Researcher: The target is a DUF4920 domain-containing protein from Pedobacter, possibly just one domain of it: MKPAAQMEAAMGDKKTVDMKIEGKVVDVCKKKGCWMTLQMPNGDPMRVTFKDYAFFMPMDIVGKNVVLDGIAKKQTISVETLRHYAEDAKKSPEEVAKITDPKKELAFEAKGVVILDK

The starting design is a 93-residue minibinder: MEVQVRAVEIDDDSVIVQFIIRDDDATFIINYKVPNKEPTREDIRRLAREAIRAYRSMREEFDPDEDGYFAFADGEIDPVDFSKGGRFVVIRQ

Predicted complex (target, then binder):
Amino acid sequence: MKPAAQMEAAMGDKKTVDMKIEGKVVDVCKKKGCWMTLQMPNGDPMRVTFKDYAFFMPMDIVGKNVVLDGIAKKQTISVETLRHYAEDAKKSPEEVAKITDPKKELAFEAKGVVILDK
Amino acid sequence: MEVQVRAVEIDDDSVIVQFIIRDDDATFIINYKVPNKEPTREDIRRLAREAIRAYRSMREEFDPDEDGYFAFADGEIDPVDFSKGGRFVVIRQ
């Protein structure tokens, strides 16, 4: 098991790796539990999705520590998708137009989640 | 240790069976996509053992009593009714 902050180093050059990670939950999809994000030391929280179907969280886990079992992934987000995210975040048209390069990011697909209450 | 199970969502010809295990100060959640809209009670018992094994693996090493915890309770586990209103319950220590 590794901290989410060390996930990329643990992956090396591989695009996907089975691993167990731990991290602190920053945000959770409030609709159907489609995703959550984990705190990362270098800026943007890391997106976590769930295998096969949306993960229906039975409780509010924001701010809690979790251990995830699943697949660590390296992915590239297209300019089109990045612009869509910026528009959803209410960025100005000028800010959206400045998005011209794809973004390499880390992601995780969870098969199981342990929520640590303390 | 307390184990709960419920149907979360029904996809085309399958159902998502979610197990929630509460132990000390931890909650474990795992989903299984079952290619049968109405899994049998035996299916659920088998998946429960699998879920407990997965939980123990994530918590650390296997508990030597993991399978025995539910083996003697197979006949005693309250049936989980997956009809709409009666989703869950399974107990417990």

What is the site like?

Modeller: It includes the target's strand residues Lys20, Val67, Asp69 and Lys111 through Leu116. Loops supply Met1, Asp52, Ala54 through Pro58, Asp117 and Lys118. The starting design has no reliable placement on the target. All structures and outcomes here are computed, with no experiment to confirm them.

Researcher: How does the binder fare with Asp25→Asn/Met58→Arg?

Modeller: It ranks lower than the start. The edits remove a negative charge from a loop and add a positive one to the first helix. Neither design docks convincingly, so contacts cannot explain the difference.

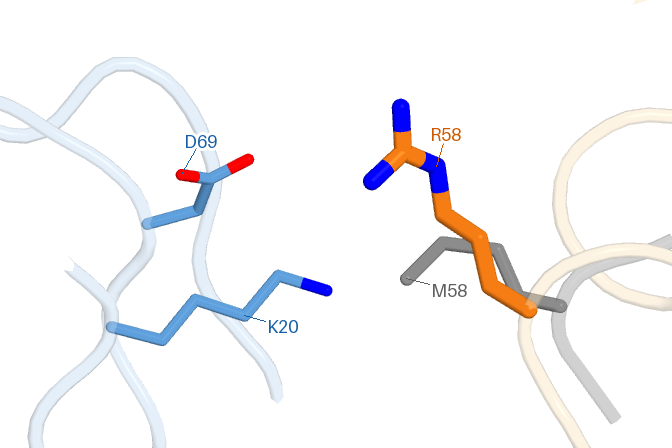
Met58→Arg near target Lys20 and Asp69, with the old binder laid onto the new pose, the old side chain in gray, the new in orange and target residues in blue. Each close-up shows one of several predicted models, with close polar atoms joined by dashes; the discussion ignores those that don't recur across predictions.

Researcher: What about Asn31→Asp, in the binder's third strand?

Modeller: The calculation disfavors it. An amide becomes a charged group of similar shape, but the placement remains too uncertain to say why that hurts.

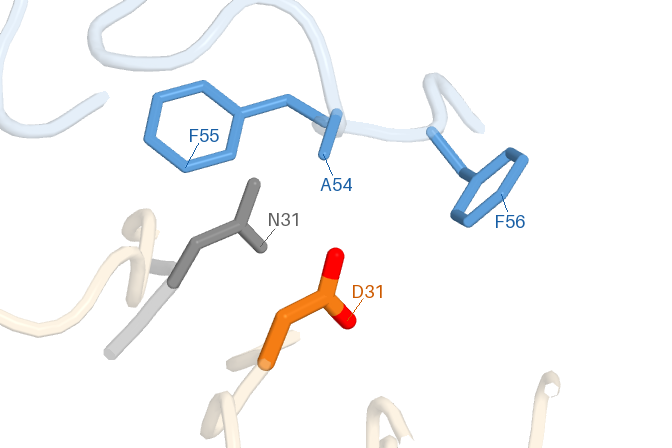
Asn31→Asp with target Ala54, Phe55 and Phe56.

Researcher: And Gln18→Leu/Ile29→Leu?

Modeller: The ranking is essentially unchanged. Leucines in the second and third strands leave the binder without a dependable pose, and the start remains the best design so far.

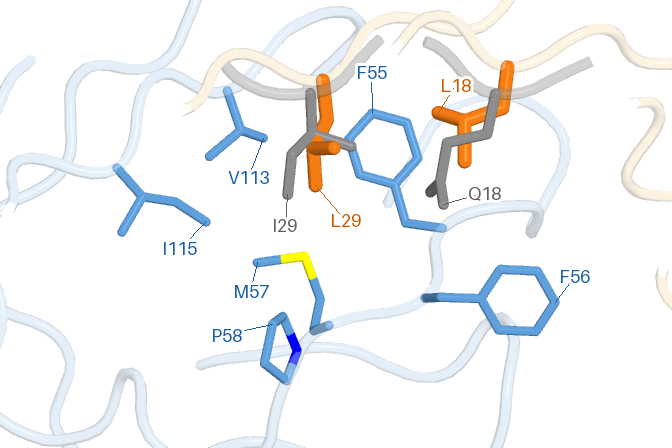
Gln18→Leu/Ile29→Leu with target Phe55 through Pro58, Val113 and Ile115.

Researcher: What does Ile30→Thr do?

Modeller: Predicted binding is greatly improved, and this becomes the best design so far. The binder now has a defined pose, with Thr30 hydrogen-bonded to the backbone of target Lys111. Its third strand pairs with the target's strand, Thr27 bonding backbone to backbone with Ile115, and Ile29 with Val113. Threonine keeps the branched shape that suits strands while adding a hydroxyl, which may help fix that alignment.

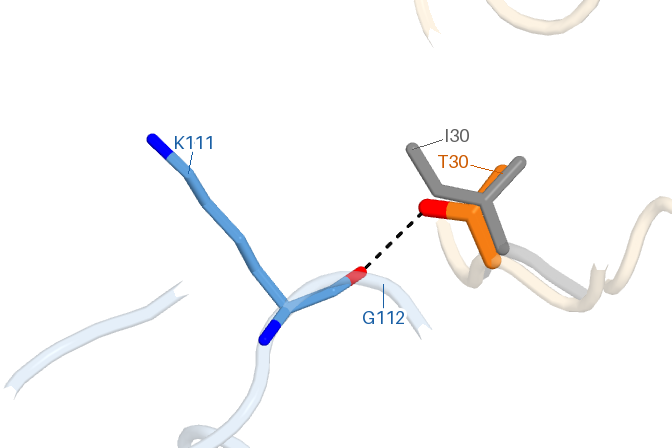
Ile30→Thr with target Lys111 and Gly112.

Researcher: With Thr30 in place, how does Ala26→Asn/Tyr55→Lys compare?

Modeller: This candidate ranks lower. In the third strand, Ala26 only brushes target Val114 through Asp117, whereas Asn26 rests against Val114. On the helix, Tyr55 grazes Val114, but Lys55 makes no lasting contact. Binder Asp25 also loses its backbone bond to target Asp117. Binder Glu9 gains a salt bridge to target Lys32, and binder Met58 reaches target Lys20, apparently without making up for the losses. Either edit could be responsible.

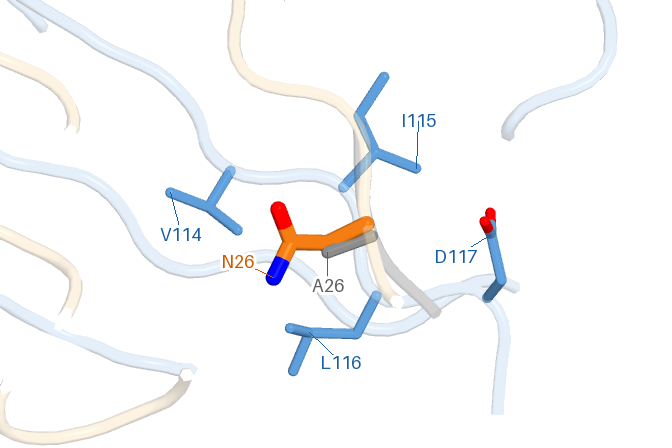
Ala26→Asn with target Val114 through Asp117.

Researcher: What happens with Asp25→Asn alone?

Modeller: Predicted binding is reduced. Both residues keep the loop's backbone hydrogen bond to target Asp117, but only the aspartate lies against Lys118. Its negative charge may suit that lysine, though no salt bridge appears.

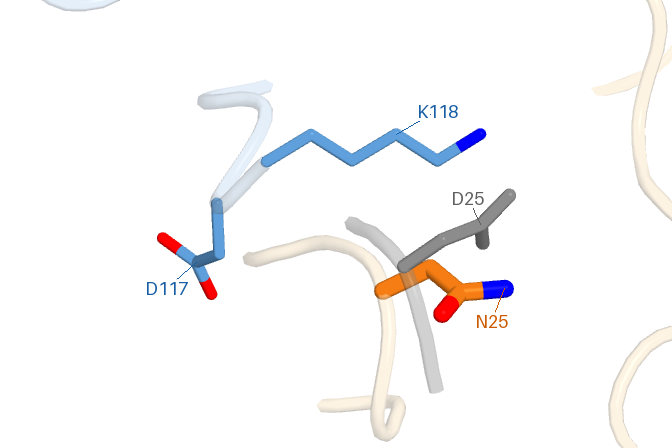
Asp25→Asn with target Asp117 and Lys118.

Researcher: How about Val8→Ala/Glu61→Gln?

Modeller: The candidate ranks far lower and loses its defined pose. In the best design so far, Val8 in the first strand touches target Phe56, and Glu61 on the helix hydrogen-bonds to the backbone of target Met1. Alanine offers less hydrophobic surface and glutamine removes a charge, but their effects cannot be separated.

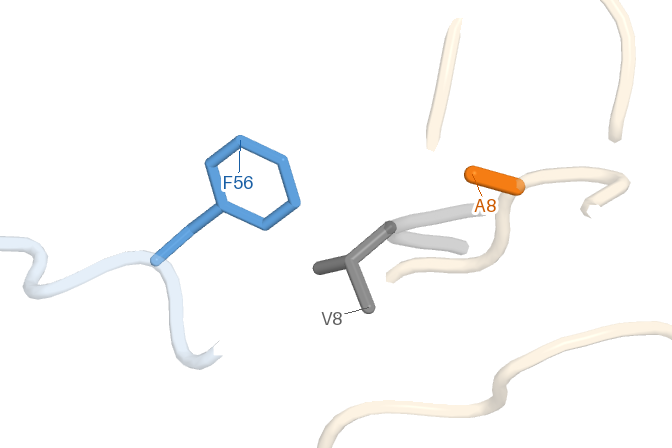
Val8→Ala beside target Phe56, with the variant laid onto the earlier design's pose.

Researcher: And Asp25→Glu/Phe28→Ala?

Modeller: It is strongly disfavored by the calculation, and the placement becomes unreliable. Binder Phe28 covers target Gly112, Val113 and Val114, where glycine's lack of a side chain leaves room for a ring. Alanine would leave that surface bare. That is a plausible cause, but lengthening Asp25, beside target Asp117 and Lys118, may also contribute.

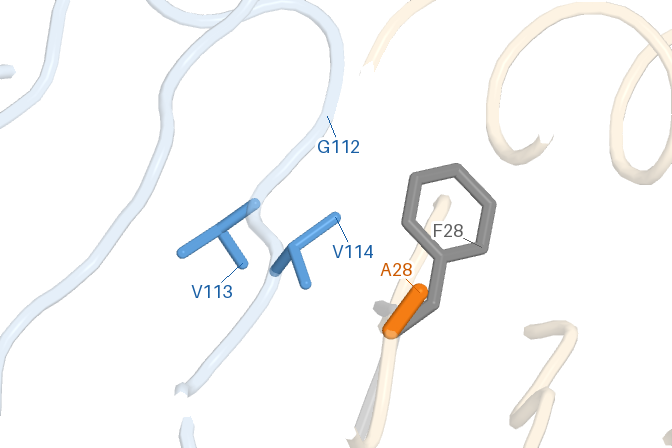
Phe28→Ala with target Gly112, Val113 and Val114.

Researcher: Where does Ile16→Ala land?

Modeller: About level with the best design so far, so it is not kept. Ile16, in the second strand, touches target Tyr53, and alanine loses that contact. Meanwhile, binder Lys33 meets target Asp52 and binder Met58 meets target Lys20. Either the tyrosine contact matters little or these gains offset it.

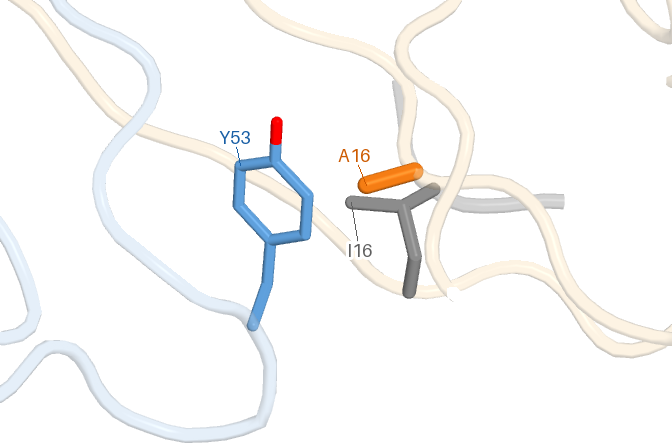
Ile16→Ala with target Tyr53.

Researcher: What comes of Ala26→Arg?

Modeller: Predicted binding hardly moves, and Ala26 stays. Arginine skims target Val114, Ile115 and Leu116 much as alanine does, and forms no salt bridge with nearby Asp117. Binder Met58 again reaches target Lys20. Position 26 seems to have room for a long side chain without gaining from it.

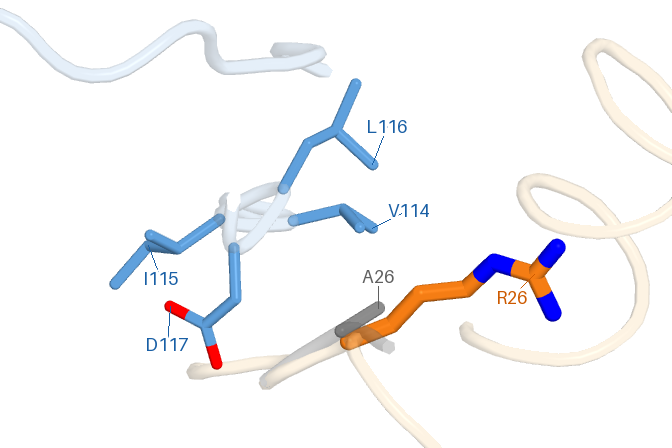
Ala26→Arg with target Val114 through Asp117.

Researcher: And Ile29→Gly?

Modeller: That ranks much lower, with no trustworthy pose left. Ile29 does two jobs: its side chain nestles against target Phe55, Met57 and Pro58, while its backbone pairs with Val113. Glycine removes the hydrophobic side chain and makes the strand more flexible, so it probably undermines both.

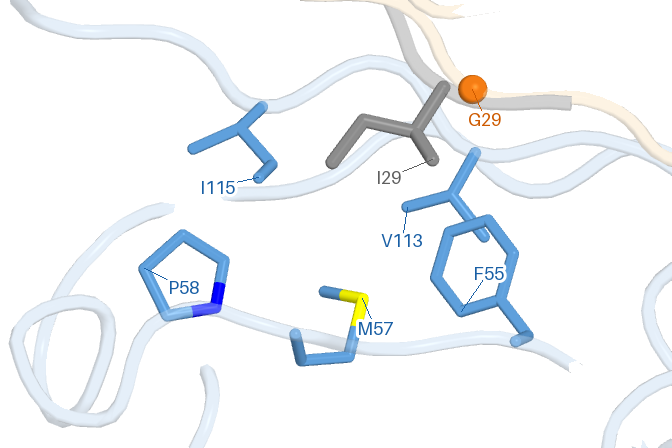
Ile29→Gly with target Phe55, Met57, Pro58, Val113 and Ile115.

Researcher: How does Tyr32→Ile do?

Modeller: The calculation disfavors it. Neither residue at this third-strand position keeps a contact with the target, so the interface offers no explanation. The tyrosine might support the binder's own fold.

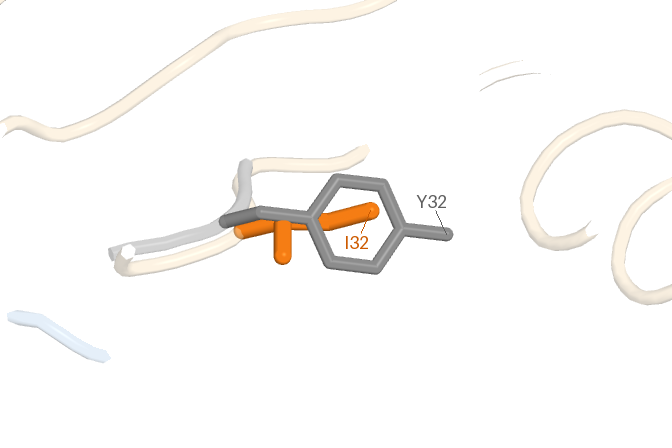
Tyr32→Ile, with no target residue close enough to be drawn.

Researcher: What is the result of Thr27→Phe?

Modeller: Predicted binding is sharply reduced. The backbone bond to target Ile115 survives, and the ring even adds contacts with Met59 and Ile115. Those contacts do not account for the drop. Perhaps the bulky ring fits awkwardly beside the paired strands, where the compact threonine sits easily.

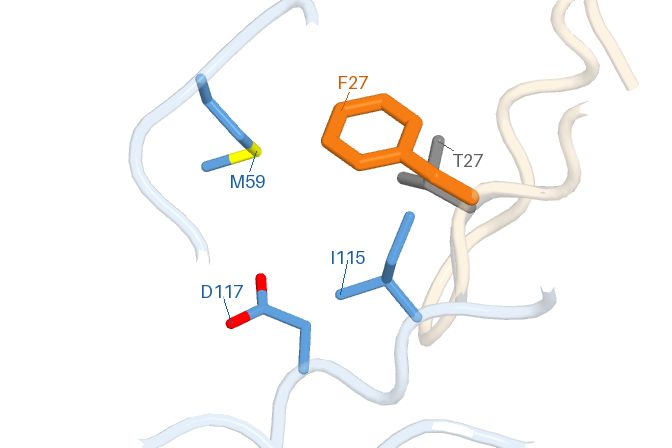
Thr27→Phe with target Met59, Ile115 and Asp117.

Researcher: And Ile20→Leu/Ala26→Met?

Modeller: This candidate falls far down the ranking. Ile20, in the binder's second strand, leans on target Pro58, and the differently branched leucine loses that contact. Met26 settles against target Val114 in place of alanine's light touches. Since position 26 tolerates arginine, the lost proline contact is a reasonable suspect, but neither edit is tested alone.

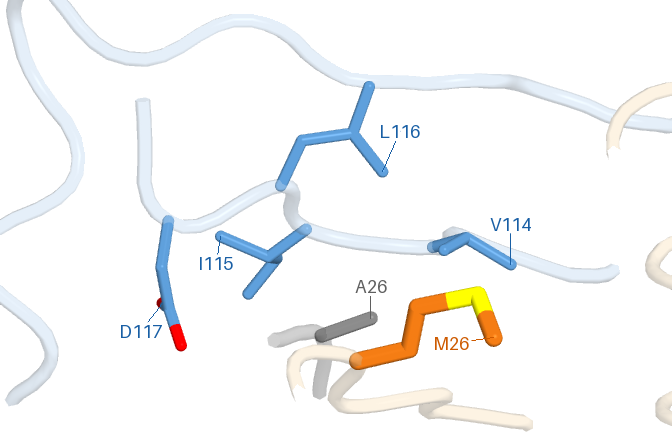
Ala26→Met with target Val114 through Asp117.

Researcher: What about Glu61→Leu?

Modeller: It ranks higher and becomes the best design so far, carrying Thr30 with it. The glutamate's hydrogen bond to the backbone of target Met1 gives way to leucine lying against Met1 and Lys20. Methionine and the stem of lysine both offer nonpolar surface, and covering it may be worth more than an exposed hydrogen bond.

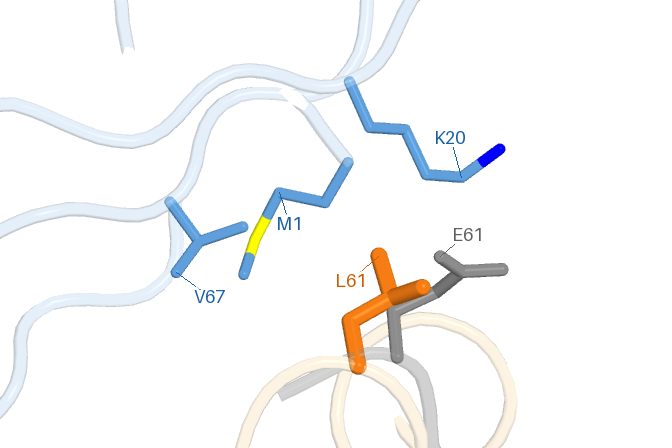
Glu61→Leu with target Met1, Lys20 and Val67.

Researcher: On that design, how does Asn31→Ala/Met58→Leu fare?

Modeller: The calculation favors it, and both edits join the best design so far. Asn31 hydrogen-bonds to the backbone of target Ala54 and touches Phe55. Ala31 sits against both residues, while binder Gln18 takes over the bond to Ala54. On the helix, Leu58 keeps methionine's contacts with target Val67, Asp69 and Val114, trading Leu68 for Lys20. The small alanine may make room for Gln18, and the less flexible leucine may fit more snugly, but the gain belongs to the pair.

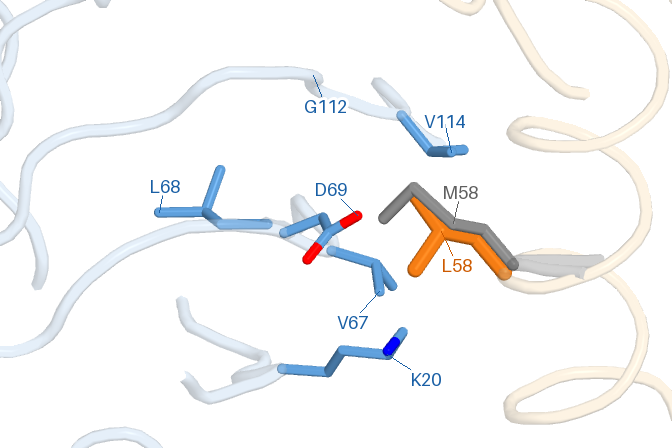
Met58→Leu with target Lys20, Val67, Leu68, Asp69, Gly112 and Val114.

Researcher: What does Asp25→Asn do in this setting?

Modeller: Predicted binding is about the same, so Asp25 stays. This time asparagine keeps both the backbone bond to target Asp117 and the contact with Lys118. The earlier penalty may therefore reflect the lost lysine contact more than a strict need for negative charge.

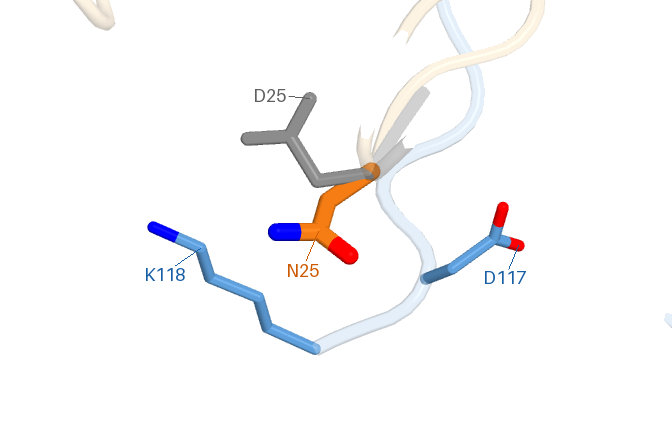
Asp25→Asn with target Asp117 and Lys118.

Researcher: Which design is best overall?

Modeller: The one carrying Ile30→Thr/Asn31→Ala/Met58→Leu/Glu61→Leu. It ranks far above the start, and its interface is predicted with confidence: MEVQVRAVEIDDDSVIVQFIIRDDDATFITAYKVPNKEPTREDIRRLAREAIRAYRSLRELFDPDEDGYFAFADGEIDPVDFSKGGRFVVIRQ

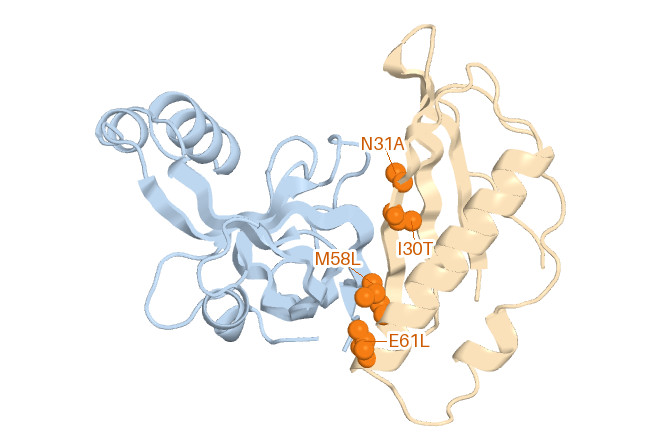
The whole final complex, with the target in pale blue, the binder in pale orange and side chains that differ from the start as orange spheres.

Researcher: So what does this target want from a binder?

Modeller: The predictions favor a strand that pairs with the target's own. Backbone bonds run from binder Asp25, Thr27 and Ile29 to target Asp117, Ile115 and Val113, and a small polar Thr30 bonds to the Lys111 backbone. Hydrophobic side chains flank that pairing, with Phe28 over target Gly112 through Val114, and Ile29 against target Phe55, Met57 and Pro58. A small Ala31 appears to suit target Ala54 and Phe55, with binder Gln18 supplying the hydrogen bond there.

On the binder's helix, the favored surface is largely nonpolar. Leu58 and Leu61 together cover target Met1, Lys20, Val67, Asp69 and Val114, while Tyr55 meets Val114 and Phe62 meets Val67, Val114 and Leu116.

The calculations argue against isoleucine at binder position 30, glycine at 29, a bulky ring at 27 and isoleucine in place of Tyr32. Shrinking Val8 or Phe28, or replacing Ile20, also looks risky, though that evidence comes only from paired edits. Positions 16 and 26 appear to allow some variation.